Picture a phenylalanine near the end of a small protein, the second of two side by side, followed by a methionine and three glycines. That greasy ring beside a bare, flexible stretch was the landmark of the site. The protein was the bacterial sulfur carrier protein ThiS, and the binder was a nanobody. Every pose and every verdict on binding here came out of computation; nothing was tested at the bench.

Target sequence: MRIKINGKQEETQETTLFDLLKVKNIEPRMVTVELNSKMVDRSTLSSTRIQEGDEIEFLFFMGGGASQTKMRS
Starting nanobody: QVQLVESGGSLVQPGGSLRLSCAASGRLSSDYIVGWFRQAPGKEREFVAAILWDDGITNYADSAKGRFTLSRDNTKNTVYLQMNSLKPDDTAVYYCAAIKIEDLYSSRDALIYWGQGTQVTVSS

Predicted structure:
């Protein structure tokens, strides 16, 4: 399926957000995840399915002083 | 409470190497993430790399992968960022930061501990 990750088009065979993180070697405990501009609770990553055309953001460290803060890899 | 002090920033030539240190005063518990961010003049602060204190698992920004290595020394309460193959685009103030895992989803600004920064300049 074709999806967008951090603004970049990618093709994946993974069906959940958790499996997507694992394939990309991203430790889930260190990121927050947005699916189609909605924050996803960490506890639901393994049950959150991804679909063709989904837009996903992986965000490292939220907050921080000046209302930070999306920080992409 | 945690206080962070960065050191090791200097002027280096392109292609050179530099090792930054971030020493924590106070004890880092297993639920802390310690990371490095950088900010060039006129740009937003950007993520570089982070390490989980518990087991040493790391995440890297794409710009750092293959060139930068993050490690920790539990006995010294210190995180090291080894930077190789440095480029002029790596010029920035480098900040150490720490946050508890449970606070990642919080909107409270005071939950992140920041160091004062160390300057890295890559220029011929």
């Amino acid at each position: 399926m074709r999806i967008k990750i951090n603004g970049k088009q990618e093709e994946t065979q993974e069906t959940t957000l958790f499996d997507l993180l694992k394939v990309k070697n991203i430790e889930p405990r260190m990121v927050t995840v947005e699916l189609n501009s909605k924050m996803v609770d960490r506890s639901t990553l393994s049950s959150t399915r991804i679909q063709e055309g989904d837009e996903i953001e992986f965000l490292f460290f939220m907050g921080g002083g000046a209302s930070q803060t999306k920080m992409r890899s | 409470q945690v206080q962070l002090v960065e050191s090791g920033g200097s002027l280096v030539q392109p292609g050179g190497s530099l090792r930054l240190s971030c020493a924590a005063s106070g004890r880092l518990s297993s639920d802390y993430i310690v990371g490095w961010f950088r900010q060039a003049p006129g740009k937003e602060r950007e993520f570089v790399a982070a390490i989980l204190w518990d087991d040493g698992i790391t995440n890297y920004a794409d710009s750092a992968k293959g060139r930068f290595t993050l490690s920790r020394d539990n006995t010294k309460n210190t995180v090291y960022l080894q930077m190789n193959s440095l480029k002029p685009d790596d010029t920035a103030v480098y900040y150490c930061a720490a946050i508890k895992i449970e606070d990642l989803y919080s909107s409270r600004d005071a939950l992140i501990y920041w160091g004062q920064g160390t300057q890295v300049t890559v220029s011929s």

Residues were counted straight along each chain. The landmark was the target's F61, and in the starting model the binder's I33, F37, A97, I99 and L104 all leaned on it. Nearby, the binder's L52 lay against the target's E27, R29 and M30, D55 formed a salt bridge with R29, and N59 hydrogen-bonded to the backbone of E27. This design was the first incumbent. Each step tried replacements on the incumbent of the moment.

The first step made two replacements in CDR2, L52→A and I57→W. Together they were predicted to be deleterious. L52 had rested on E27, R29 and M30, and I57 on E27, but the new pair gave no pose that could be trusted. Perhaps alanine was too small to fill leucine's place, or tryptophan too large for its own; the pair could not say which. The incumbent stayed.

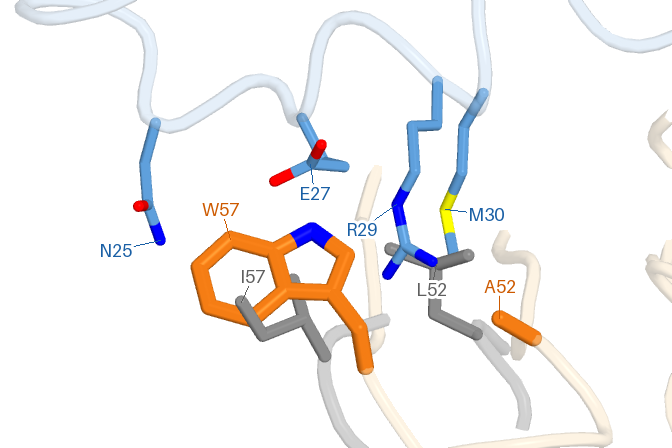
Close-up of I57→W and L52→A near the target's N25, E27, R29 and M30, with old side chains gray, new ones orange and target residues blue. The close-ups each come from a single predicted structure, whose polar contacts are dashed; a bond that most other predictions lack is treated as absent in the text.

Next came I57→A in CDR2 with R108→V in CDR3. This was a predicted gain, and both replacements were carried forward. A57 still lay against the target's E27, while V108, where arginine had made no lasting contact, now just grazed Q68. The small alanine may simply have fitted well beside E27, but the contacts did not settle which replacement mattered.

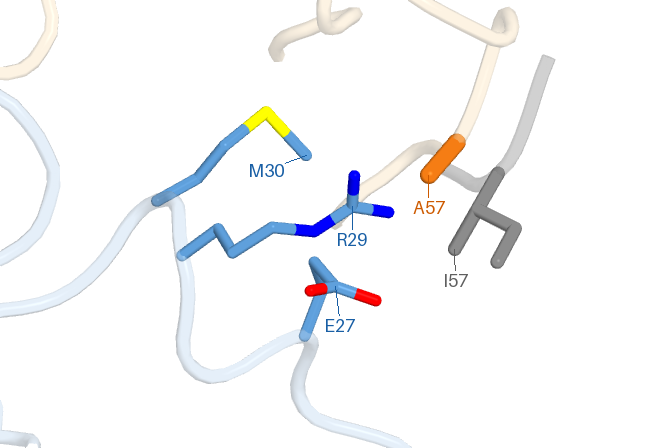
Close-up of I57→A with the target's E27, R29 and M30.

The third step paired L52→Y in CDR2 with Y105→E in CDR3. The predicted effect was strongly negative. In the incumbent, Y105 lay against the target's T32, M39 and R42, and its side chain hydrogen-bonded to the backbone of V40 and R42. Glutamate has no aromatic ring to replace that surface, a likely part of the trouble, though L52 had changed too. No reliable pose emerged, and the incumbent stood.

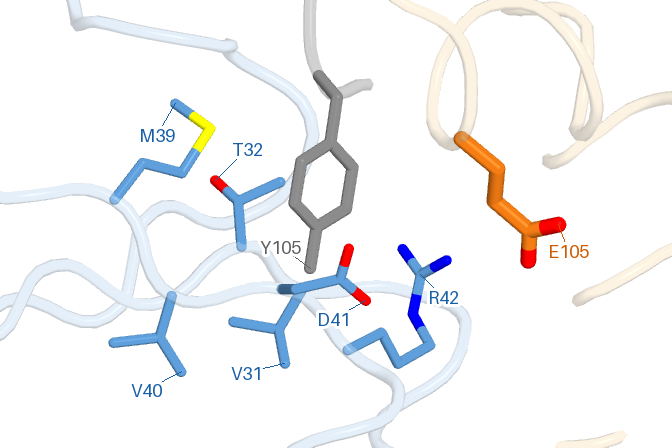
Close-up of Y105→E, laid onto the earlier design's pose, with the target's V31, T32, M39, V40, D41 and R42.

Then L52→F was tried with I99→E in CDR3. The pair was expected to hurt badly. L52 had been resting on the target's R29 and M30, and I99 on F61; the model offered no dependable replacement for either contact. A bulky ring at 52 and a charge facing F61 were both plausible suspects. The incumbent was kept.

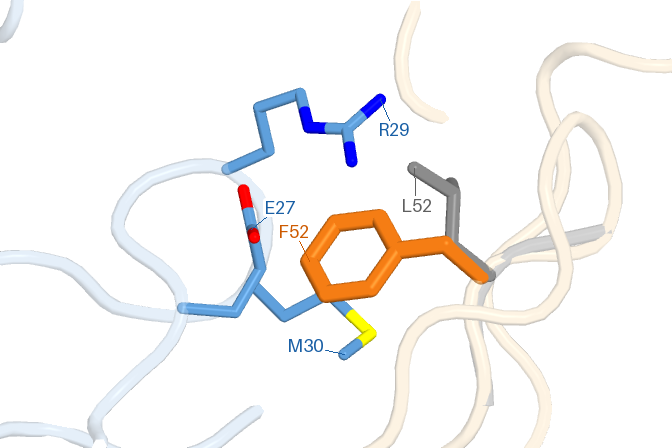
Close-up of L52→F, laid onto the earlier design's pose, with the target's E27, R29 and M30.

The fifth step joined D55→L in CDR2 to I99→V in CDR3. A predicted loss followed, and the incumbent held. D55 carried a negative charge that paired with the target's positive R29, and leucine cannot make that salt bridge. Valine, by contrast, was a modest trim of the isoleucine against F61. The lost charge was the more natural explanation, but the step did not isolate it.

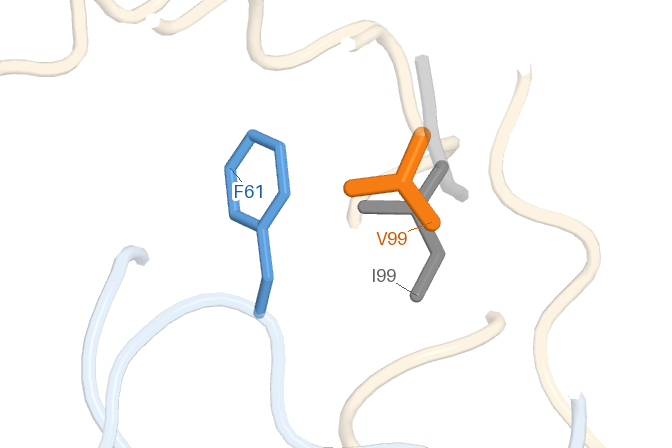
Close-up of I99→V with the target's F61.

Two neighbors in CDR3 came next, S106→V and S107→T. The predicted effect was neutral, so neither was adopted. V106 kept a light touch on the target's G63 and added one on Q68; T107, where serine had no lasting partner, brushed G65, A66 and Q68. Such glancing contacts probably added little.

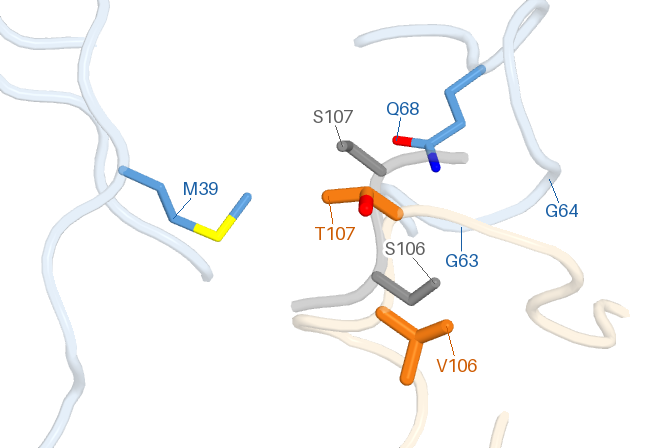
Close-up of S107→T and S106→V with the target's M39, G63, G64 and Q68.

The seventh step put A50→T in CDR2 alongside I99→E in CDR3. It was predicted to be beneficial, and both became part of the incumbent. E99 kept contact with F61, reached M62, and used its side chain to hydrogen-bond to M62's backbone, so a polar group had found a polar partner. T50 touched M30, F60 and F61 lightly. The pose also shifted, so credit remained shared. Since I99→E had failed beside L52→F, suspicion there moved toward the phenylalanine, unless T50 was what made the glutamate workable.

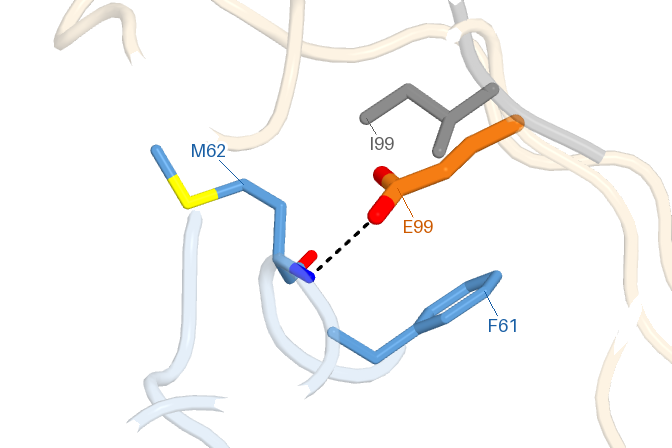
Close-up of I99→E with the target's F61 and M62.

Step eight combined N59→Y in CDR2 with L104→M in CDR3. Together they were predicted to be strongly deleterious. N59 had hydrogen-bonded through its side chain to the backbone of E27 and M30; Y59 kept only contacts with I26 and F60. M104 lost its hold on T32 and F61, along with a hydrogen bond from the binder's own backbone to T32. A new salt bridge from D54 to R29 evidently did not compensate. The incumbent remained.

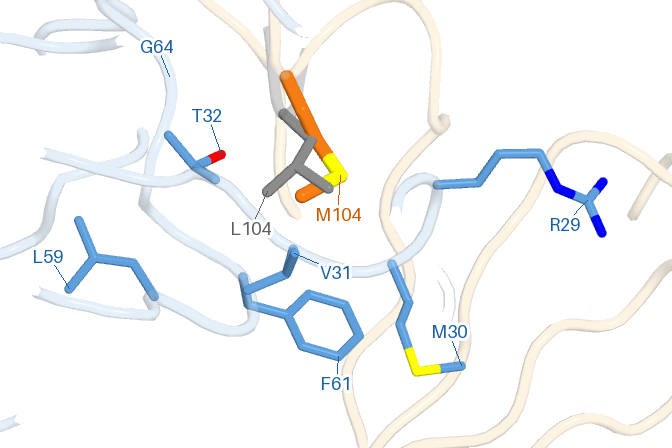
Close-up of L104→M with the target's R29, M30, V31, T32, L59, F61 and G64.

Next were L52→Q in CDR2 and A98→P in CDR3. A large predicted loss was the result. L52 had lain against the target's R29 and M30, whereas glutamine brings a polar end to a place that had held a greasy one. A98 had only skimmed F61, but proline stiffens a loop, so it could not be cleared of blame. No convincing pose came back, and the incumbent survived.

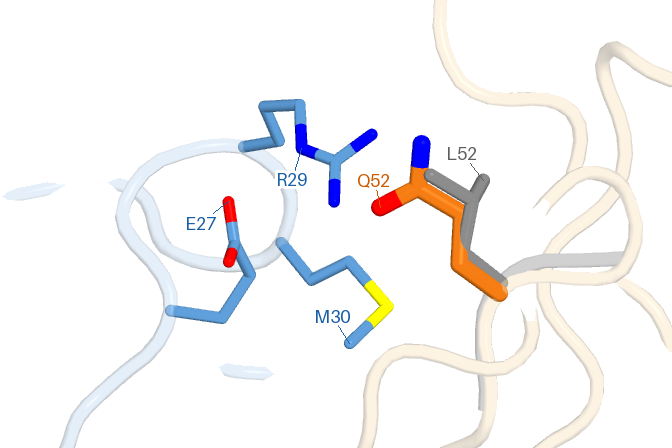
Close-up of L52→Q, laid onto the earlier design's pose, with the target's E27, R29 and M30.

The tenth step tried A57→W in CDR2 and S107→N in CDR3. These were expected to hurt badly, and the incumbent was unchanged. A57 sat against E27, and S107 grazed M62. Tryptophan's bulk was the likelier problem, in keeping with its earlier failure at 57, though each time it had a companion.

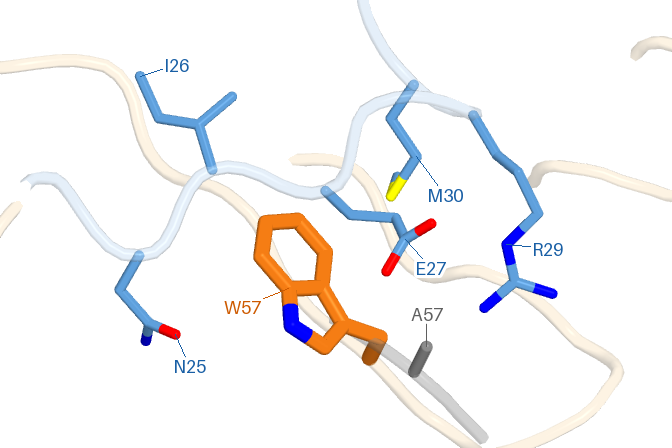
Close-up of A57→W with the target's N25, I26, E27, R29 and M30.

Then two CDR2 residues changed together, T50→A and A57→I. The predicted effect was strongly negative, and the incumbent stayed in place. Each replacement restored the residue of the starting design, T50 giving up its light touches on M30, F60 and F61, and A57 its snug place by E27. One or both of the new side chains seemed to matter in this background, but no trustworthy pose showed how.

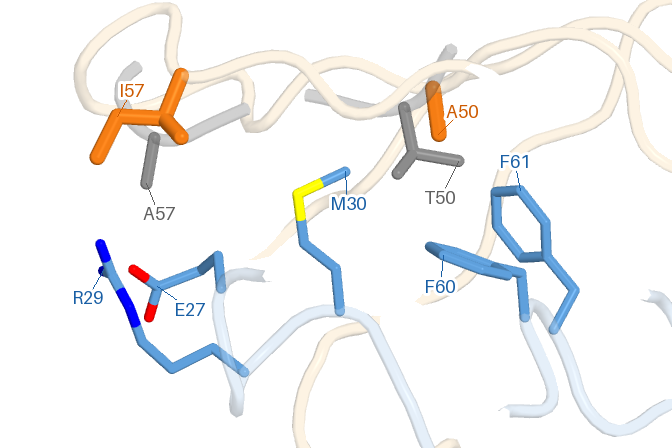
Close-up of A57→I and T50→A with the target's E27, R29, M30, F60 and F61.

After that came A57→Q in CDR2 with S107→A in CDR3. A heavy loss was predicted, and neither was kept. Glutamine is longer than alanine, and its size beside E27 may have been unwelcome. S107 had only grazed M62, which made it a less obvious culprit, but not an excluded one.

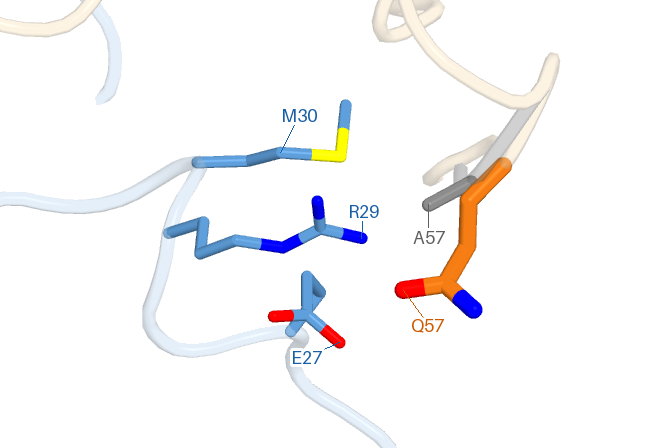
Close-up of A57→Q with the target's E27, R29 and M30.

In step thirteen, I33→L in CDR1 was paired with S107→H in CDR3. The outcome was predicted to be about neutral, and the incumbent was retained. L33, a greasy side chain of similar size, held the same contacts with M30 and F61. H107 settled against M39 and M62, while L52 lost R29, A57 lost E27 and N59 lost its packing on M30. Gains and losses may have roughly cancelled.

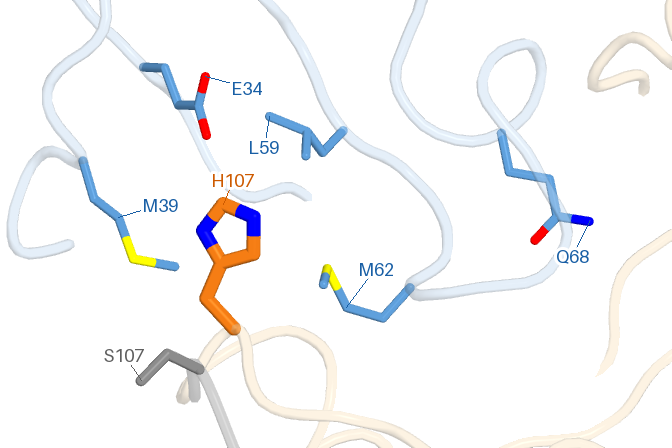
Close-up of S107→H with the target's E34, M39, L59, M62 and Q68.

The next pair was N59→V in CDR2 and S107→N in CDR3. It was predicted to be strongly deleterious. N59 touched I26, E27, M30 and F60, and its side chain hydrogen-bonded to the backbone of E27 and M30. Valine cannot form those bonds, the likeliest reason for the failure, although S107 changed as well. The incumbent carried on.

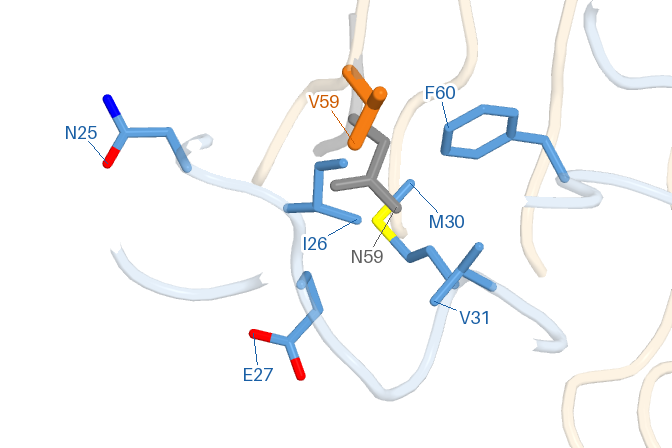
Close-up of N59→V with the target's N25, I26, E27, M30, V31 and F60.

Step fifteen brought two CDR3 replacements, S107→G and I112→V. Together they were expected to help, and both were carried forward. V112 kept F61 and added G63; G107 lightly touched M39 and M62. Meanwhile E99 gained a side-chain hydrogen bond to G63's backbone. Some contacts from I33, L52 and N59 to M30 or R29 disappeared, so the gain may have come from a better fit near the glycines.

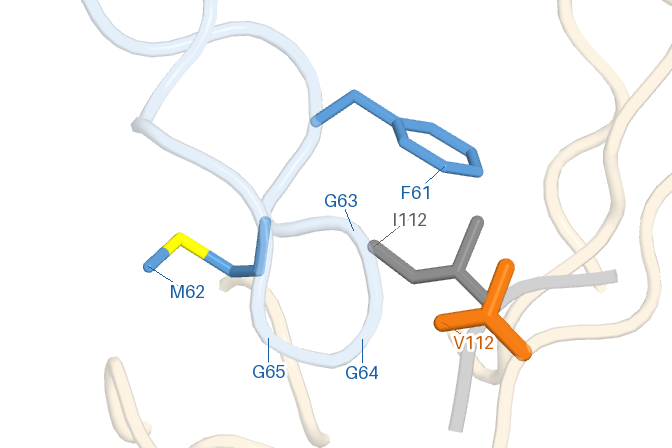
Close-up of I112→V with the target's F61, M62, G63, G64 and G65.

Then L52→D in CDR2 was tried with G107→R in CDR3. The predicted effect was severely negative, and the incumbent stood. L52 now rested on M30 alone, and an aspartate there would set a charge against a greasy side chain. Arginine was also far larger than the glycine near M39 and M62, so blame stayed divided.

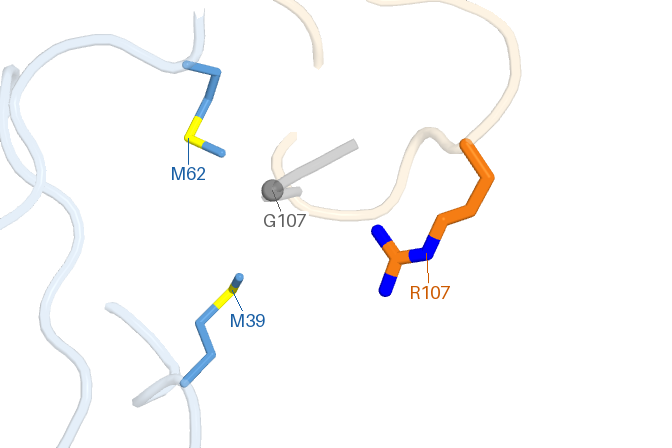
Close-up of G107→R, laid onto the earlier design's pose, with the target's M39 and M62.

G35→S in CDR1 and L104→I in CDR3 followed. This was a predicted loss, and neither was adopted. L104 had touched M30, V31, T32, F60, F61 and M62, with a backbone hydrogen bond to T32; I104 kept only M30 and F61. The pose shifted, and F37 and A97 let go of F61. Isoleucine's different shape may have suited the pocket less well, but S35 could have contributed.

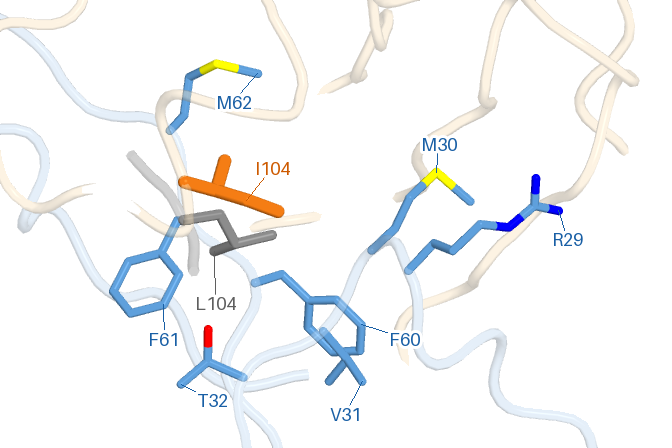
Close-up of L104→I with the target's R29, M30, V31, T32, F60, F61 and M62.

Next, S30→D in CDR1 was combined with D109→N in CDR3. A gain was predicted, and both replacements joined the incumbent. Residue 30 had no lasting target contact before or after. N109 kept G64 and gained M62, yet lost the side-chain hydrogen bond D109 had made to G65's backbone. The contacts did not clearly explain the improvement.

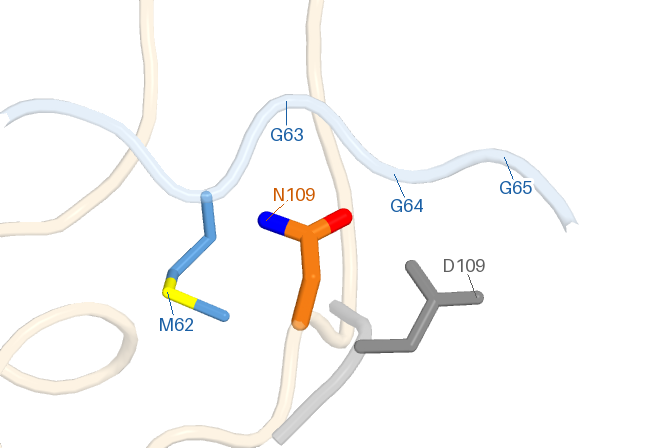
Close-up of D109→N with the target's M62, G63, G64 and G65.

The nineteenth step paired I33→W in CDR1 with N109→Q in CDR3. It was expected to be strongly deleterious, and the incumbent was kept. I33 had rested on F61, and N109 on M62 and G64. Tryptophan may have been too bulky where leucine had been tolerated, but the longer glutamine was also under suspicion.

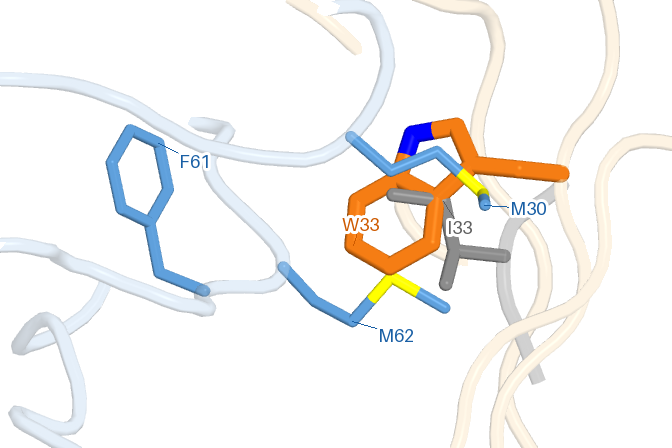
Close-up of I33→W with the target's M30, F61 and M62.

That left the incumbent from the S30→D and D109→N step as the overall best, predicted to be far better than the start, with moderate confidence in its interface.

Best design: QVQLVESGGSLVQPGGSLRLSCAASGRLSDDYIVGWFRQAPGKEREFVATILWDDGATNYADSAKGRFTLSRDNTKNTVYLQMNSLKPDDTAVYYCAAEKIEDLYSGVNALVYWGQGTQVTVSS

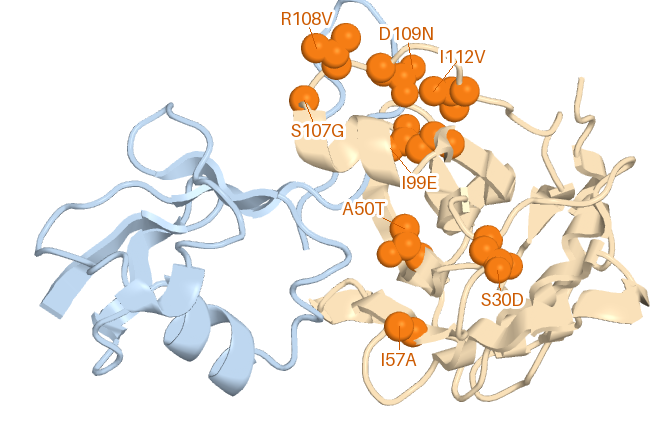
The whole final complex, target pale blue and binder pale orange, with side chains that differ from the start as orange spheres.

So what did this target want? Around F61, the predictions favored compact greasy side chains: I33, where leucine was also tolerated, with F37, A97, L104 and V112. L104 looked particularly exacting, since methionine and isoleucine both came with losses. L52 against M30 was similar: alanine, tyrosine, phenylalanine, glutamine and aspartate all fared worse, though always with a companion replacement.

Along E27 to M30, the predictions favored polar precision. N59 offered side-chain hydrogen bonds to the backbone, D55 paired its charge with R29, and a small A57 fitted beside E27. Larger residues at 57 did poorly once alanine was in place, again never alone. Y105 held R42 and the backbone of R29, and glutamate there accompanied a large loss.

Near M62 and the glycines, E99 supplied hydrogen bonds to the backbone, and N109 and a small G107 belonged to favored combinations. T50 did too. The advice the predictions favor is to keep the greasy core compact, match R29 with a negative charge, and meet exposed backbone with polar side chains. Avoid bulk at 57 and probably at 33, and avoid trading away L52, N59 or L104. Because replacements came in pairs, each single-residue lesson remains an inference.